The target is the copper chaperone PCu(A)C from Alphaproteobacteria.

Target sequence: MDYGNSQRRWLTMAIVLAWRAVSSRSAAAQDRLPVPLVVSGAWAQAVPPEARESKGFVIVRNTGTTMDRLVSAWSPDVETVRLRERDPVSATEFRPAAEGLPVPTDGTLTMEAEGPHLALNGLRQPLRSGDMIRVFLRFERAGEIAVELRGHDH

Starting nanobody, numbered sequentially along the chain: QVQLQESGGGLVQPGGSLRLSCAASGFTISSSSMYWVRQAPEKGLEWVSTIFSIQNSTYYKDSVKGRFTVSRDNAKNTLYLQMNSLKPEDAAQYYCATHDPSGRPFAYRGQGTQVTVSS

All structures and changes in binding described here come from computation rather than experiment.

## Arginine at 59

What does arginine in place of Tyr59 do in the nanobody's CDR2 loop? Computed binding goes down. The tyrosine rests against the target's Phe136 and Ala146, whereas the mutant cannot be placed reliably on the target. A charged side chain probably suits this nonpolar patch poorly.

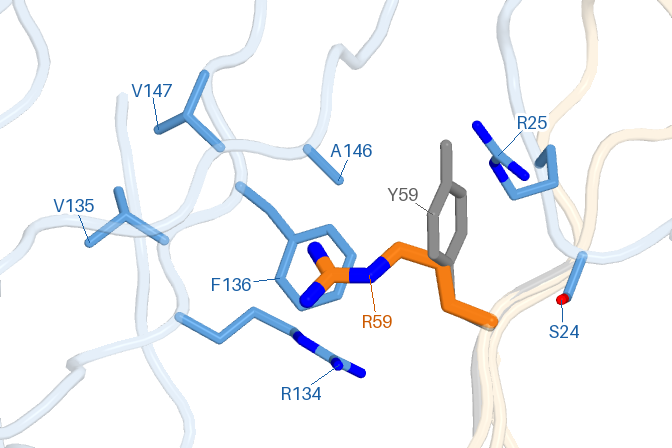
Arginine (orange) in place of Tyr59 (gray), overlaid on the earlier pose, with target residues including Arg134, Phe136 and Ala146 in blue. These views use one predicted model apiece and draw its polar contacts as dashes; a bond that most other predictions lack is treated as absent in the text.

## Threonine at 33

How does CDR1 respond to threonine in place of Ser33? The modelled interface deteriorates sharply. Serine forms a hydrogen bond with the target's Glu144, and with threonine no convincing complex emerges. Both residues carry a hydroxyl, so the extra methyl group may crowd the site or turn the hydroxyl away.

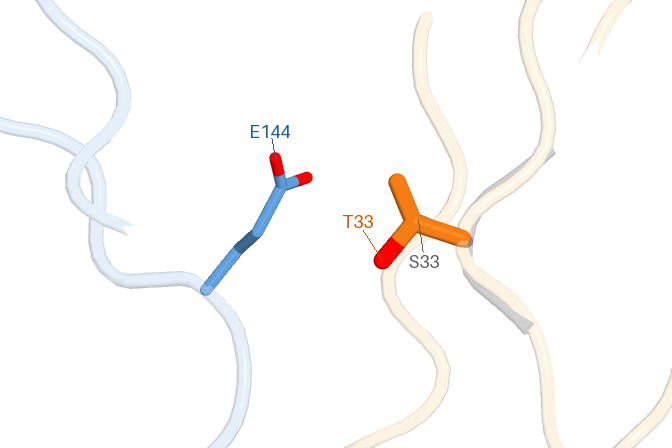
Threonine in place of Ser33, overlaid on the earlier pose beside target Glu144.

## Aspartate at 103

What happens with aspartate in place of Gly103, in CDR3? Computed binding drops. Glycine only grazes the target's Ser72 and Arg138, and the mutant's placement is uncertain. A salt bridge to that arginine might seem within reach, but the loop may need glycine's flexibility or small size.

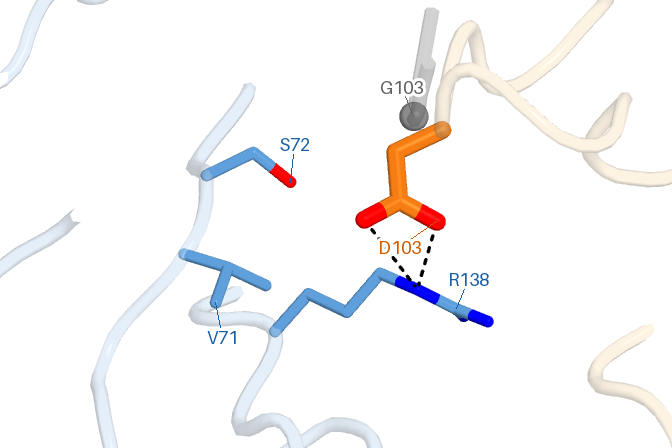
Aspartate in place of Gly103, with target Val71, Ser72 and Arg138.

## Valine at 54

Does valine in place of Ile54 matter in CDR2? Computed binding stays about level. Both side chains brush the target's Ala142 and Gly143, and valine also skims its Arg32 as the nanobody shifts. Such light contacts probably contribute little, and the starting sequence remains the working design.

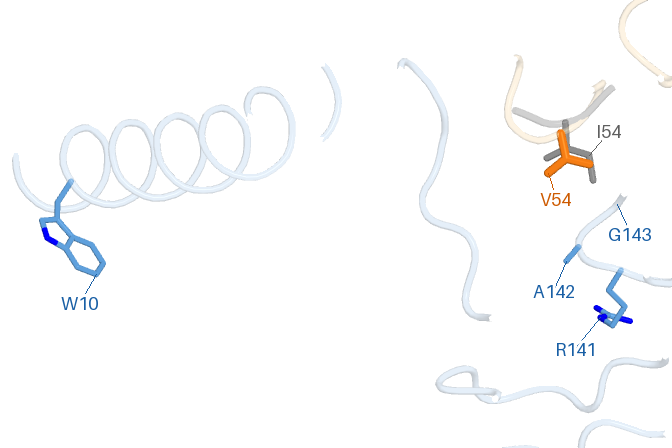
Valine in place of Ile54, with target Trp10, Arg141, Ala142 and Gly143.

## Phenylalanine at 29

What comes of phenylalanine in place of Ile29, in CDR1? The modelled interface improves, and this mutant becomes the working design. Neither residue makes a lasting contact with the target, so direct contacts do not explain the gain. The nanobody does sit differently, perhaps because the ring changes how the loop packs.

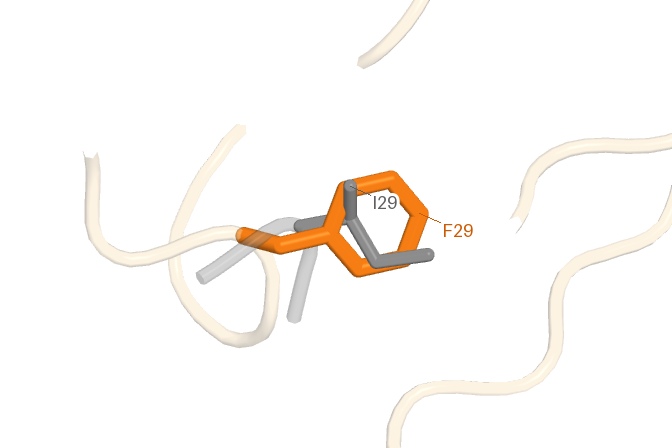
Phenylalanine in place of Ile29, with no target residue close enough to show.

## Isoleucine at 105

How does isoleucine in place of Pro105 fare in CDR3? Computed binding goes down steeply. Proline lies against the target's Trp74, while the mutant finds no dependable docking position. Isoleucine is also nonpolar, which suggests that proline's compact ring or its restraint on the backbone is what counts.

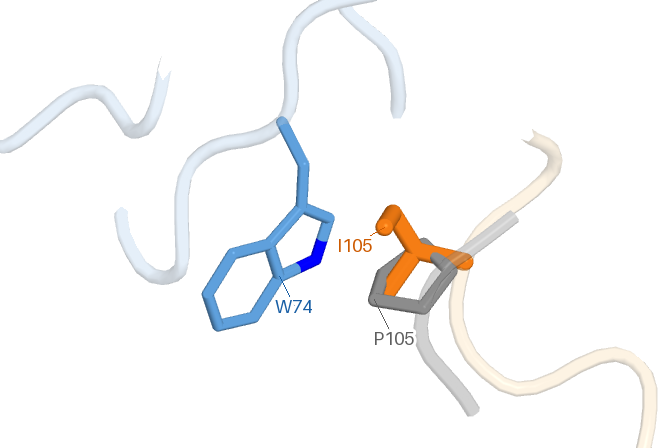
Isoleucine in place of Pro105, beside target Trp74.

## Glutamine at 52

What if CDR2 carries glutamine in place of Phe52? The modelled interface deteriorates badly. Phenylalanine covers the target's Phe136, Glu144, Ile145 and Ala146. Glutamine keeps only Glu144, adding a hydrogen bond to its backbone, while the nanobody shifts and its Tyr35 also presses against that glutamate. These additions apparently cannot repay the lost nonpolar packing.

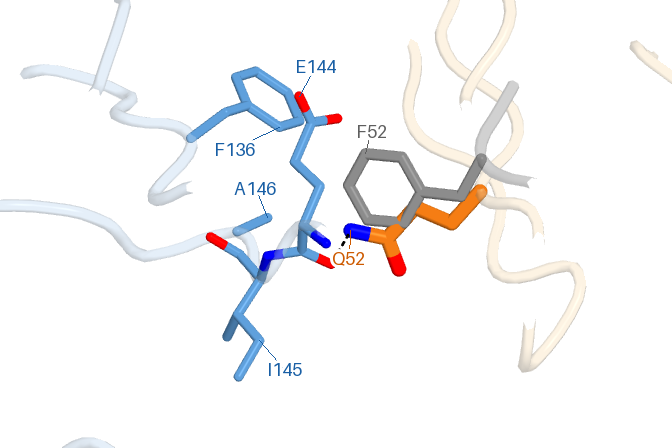
Glutamine in place of Phe52, with target Phe136, Glu144, Ile145 and Ala146.

## Asparagine at 99

What is the effect of asparagine in place of His99, in CDR3? There is a large fall in computed binding. Histidine leans against the target's Arg138, and the mutant has no clearly defined bound position. The shorter amide may be unable to fill the space that the ring occupies.

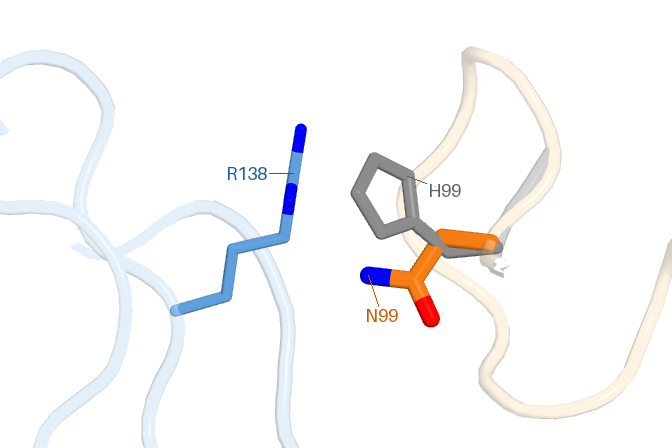
Asparagine in place of His99, overlaid on the earlier pose beside target Arg138.

## Valine at 59

How does valine in place of Tyr59 play out in CDR2? Computed binding goes up, and the substitution joins the working design. Valine keeps the contact with target Phe136 but gives up Ala146. Elsewhere, the nanobody's Tyr35 gains packing against target Glu144, and its Phe52 loses touch with target Ile145. Taken with the arginine result, this suggests that a compact nonpolar side chain suits the position.

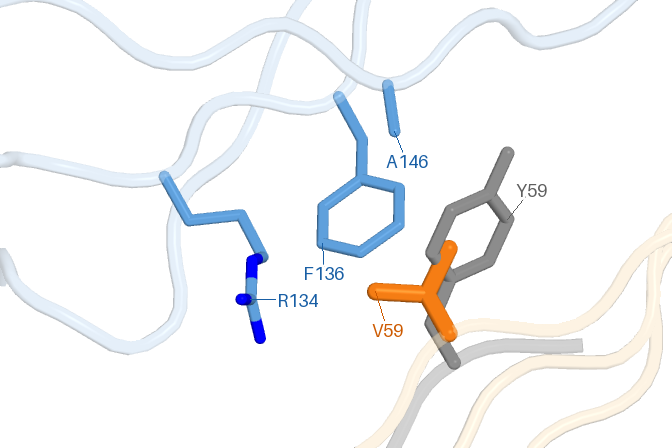
Valine in place of Tyr59, with target Arg134, Phe136 and Ala146.

## Glutamine at 50

What follows from glutamine in place of Thr50, in CDR2? The modelled interface deteriorates greatly. Threonine sits against the target's Phe136, and the mutant yields no trustworthy complex. A longer polar side chain may be hard to accommodate next to that ring.

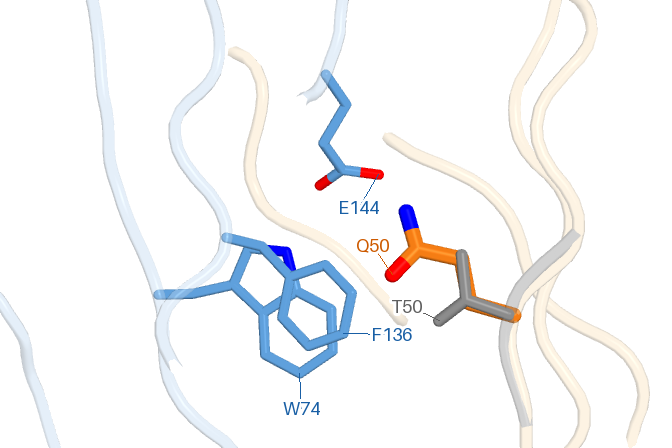
Glutamine in place of Thr50, overlaid on the earlier pose with target Trp74, Phe136 and Glu144.

## Leucine at 35

What does leucine in place of Tyr35 do in CDR1? It sends computed binding far down. Tyrosine does two jobs, packing against the target's Trp74 and Glu144 and hydrogen bonding to the latter. Leucine has neither the ring nor the hydroxyl, which may be why the mutant cannot be docked with confidence.

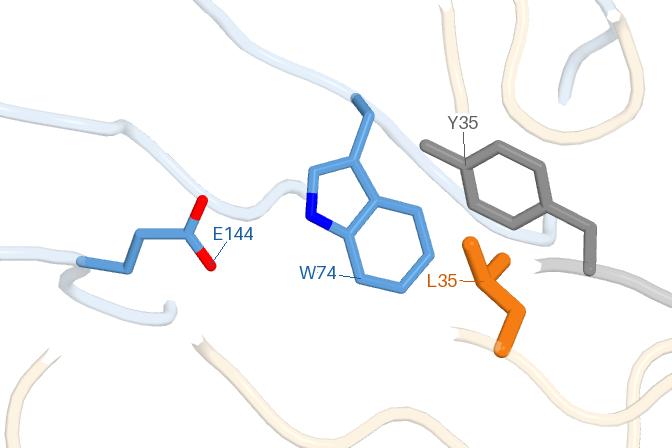
Leucine in place of Tyr35, with target Trp74 and Glu144.

## Leucine at 52

And leucine in place of Phe52, in CDR2? The modelled interface improves greatly, so the working design takes on this substitution too. Leucine keeps the contacts with target Phe136 and Glu144 and trades Ala146 for Ile145. Unlike glutamine, it preserves the position's hydrophobic character, and its branched shape may fit this surface better than a flat ring.

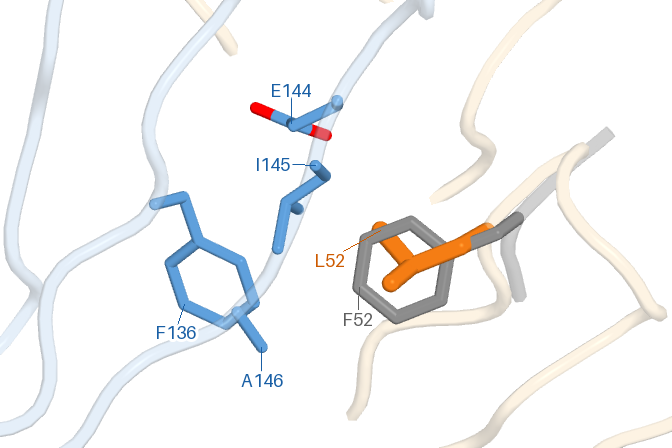
Leucine in place of Phe52, with target Phe136, Glu144, Ile145 and Ala146.

## Valine at 54, revisited

With Leu52 now nearby in CDR2, what does valine in place of Ile54 do? Computed binding again hardly moves. Isoleucine lightly touches the target from Ala142 to Ile145, whereas valine settles against target Pro34. The exchange appears roughly even, and the working design keeps isoleucine.

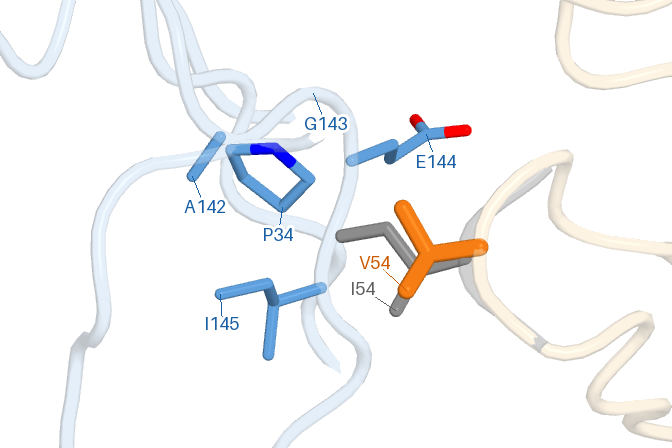
Valine in place of Ile54, with target Pro34 and the stretch from Ala142 to Ile145.

## Histidine at 50

How does CDR2 take histidine in place of Thr50? Computed binding falls a long way. Where threonine meets the target's Phe136, histidine leaves the nanobody without a reliable placement. Together with the glutamine mutant, this points to a site with little room for larger polar groups.

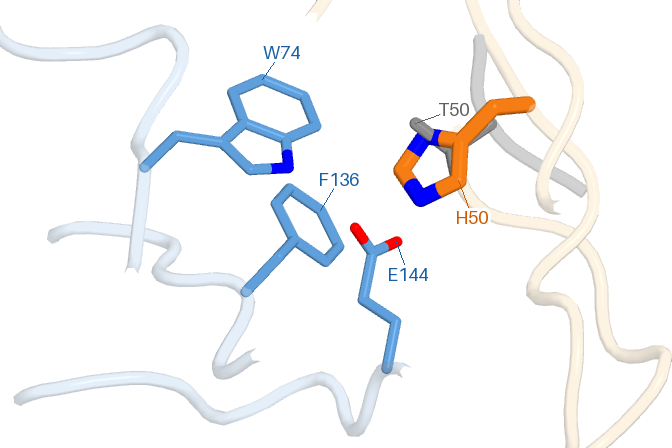
Histidine in place of Thr50, with target Trp74, Phe136 and Glu144.

## Tyrosine at 105

What about tyrosine in place of Pro105, in CDR3? The modelled interface deteriorates severely. An aromatic ring could in principle stack on the target's Trp74, where proline rests, but no credible bound arrangement appears. Tyrosine may be too bulky, or may let the loop lose its shape.

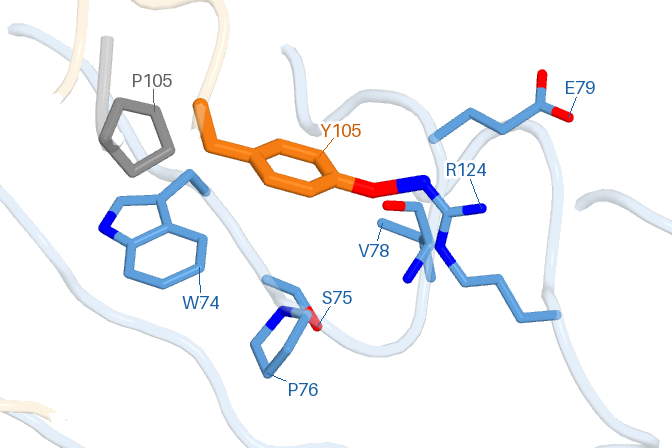
Tyrosine in place of Pro105, with target residues including Trp74, Pro76 and Arg124.

## Leucine at 105

Does leucine in place of Pro105 behave differently in that loop? Computed binding goes down heavily here too. Proline's contact with target Trp74 gives way to an uncertain complex. Leucine branches farther from the backbone than isoleucine, so the position of the branch is unlikely to be the problem.

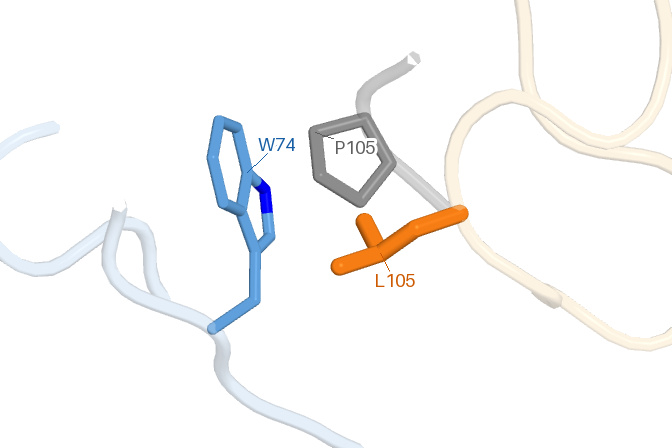
Leucine in place of Pro105, beside target Trp74.

## Phenylalanine at 105

Where does phenylalanine in place of Pro105 leave the nanobody? Its modelled interface deteriorates by a wide margin. No dependable arrangement replaces proline's fit against target Trp74. Since phenylalanine lacks tyrosine's hydroxyl, added bulk or the loss of proline's rigidity is the likelier explanation for both aromatic mutants.

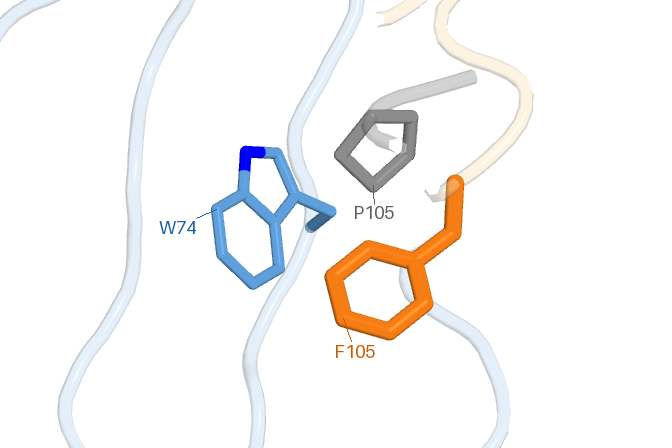
Phenylalanine in place of Pro105, overlaid on the earlier pose beside target Trp74.

## Aspartate at 56

What happens with aspartate in place of Asn56, in CDR2? Computed binding is essentially unchanged. Neither residue holds a steady contact with the target, which may explain why the charge is tolerated. The nanobody's Leu52 loses its contact with target Ile145 at little apparent cost, and the working design keeps asparagine.

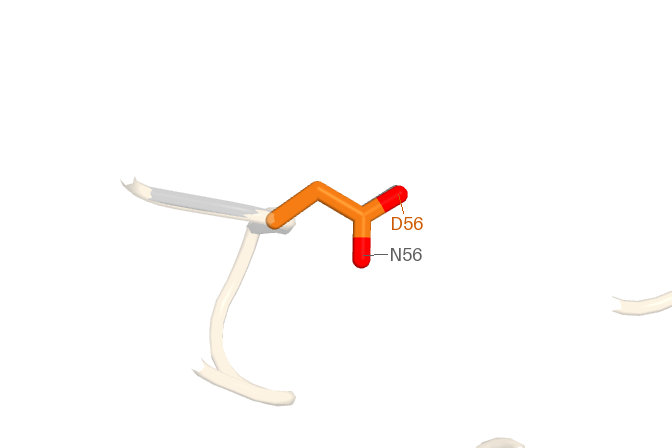
Aspartate in place of Asn56, with the earlier nanobody overlaid on the new pose and no target residue close enough to show.

## What this target wants

The best design carries phenylalanine in place of Ile29, leucine in place of Phe52 and valine in place of Tyr59. Its computed binding is far above that of the starting nanobody, and its interface is predicted with confidence.

Final sequence: QVQLQESGGGLVQPGGSLRLSCAASGFTFSSSSMYWVRQAPEKGLEWVSTILSIQNSTVYKDSVKGRFTVSRDNAKNTLYLQMNSLKPEDAAQYYCATHDPSGRPFAYRGQGTQVTVSS

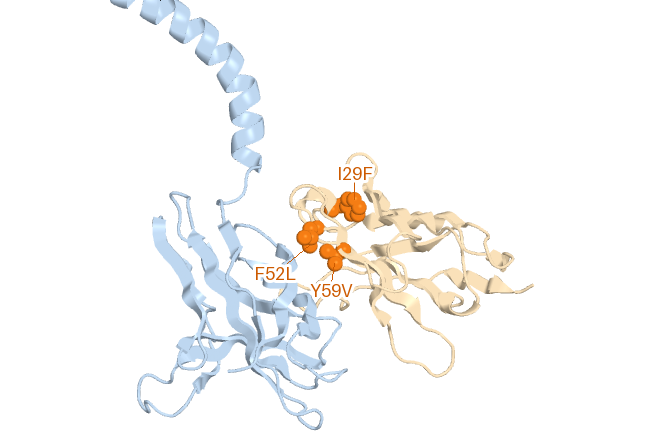
The final complex, with the target in pale blue, the nanobody in pale orange and its Phe29, Leu52 and Val59 side chains as orange spheres.

The predictions favor a binder that covers Trp74 and Phe136 on the target's strands with closely fitting side chains. The nanobody's Tyr35, Pro105 and Phe106 meet the tryptophan, while its Thr50, Leu52 and Val59 meet the phenylalanine. Its framework residue Trp47 spans both and also reaches target Pro76 and Arg134.

Polar contacts complete the site. The nanobody's Ser33 and Tyr35 hydrogen bond to target Glu144, and its Asp62 forms a salt bridge with target Arg134. Backbone hydrogen bonds link its Tyr60 to that same arginine and its Pro101 to target Arg138. Trp47, Tyr60, Asp62, Pro101 and Phe106 are not varied in these mutants, so the case for them rests on modelled contacts alone.

In the binder, the predictions favor aliphatic side chains at 52 and 59, specifically leucine and valine, and phenylalanine at 29 despite its lack of steady target contact. They also favor keeping the small hydroxyl residues Ser33 and Thr50, the rings of Tyr35 and His99, the flexible Gly103 and the rigid Pro105. Positions 54 and 56 tolerate the similarly shaped replacements tried. The substitutions to avoid, as modelled, are arginine at 59, glutamine at 52, extra bulk at 33 or 50, and large aliphatic or aromatic side chains at 105.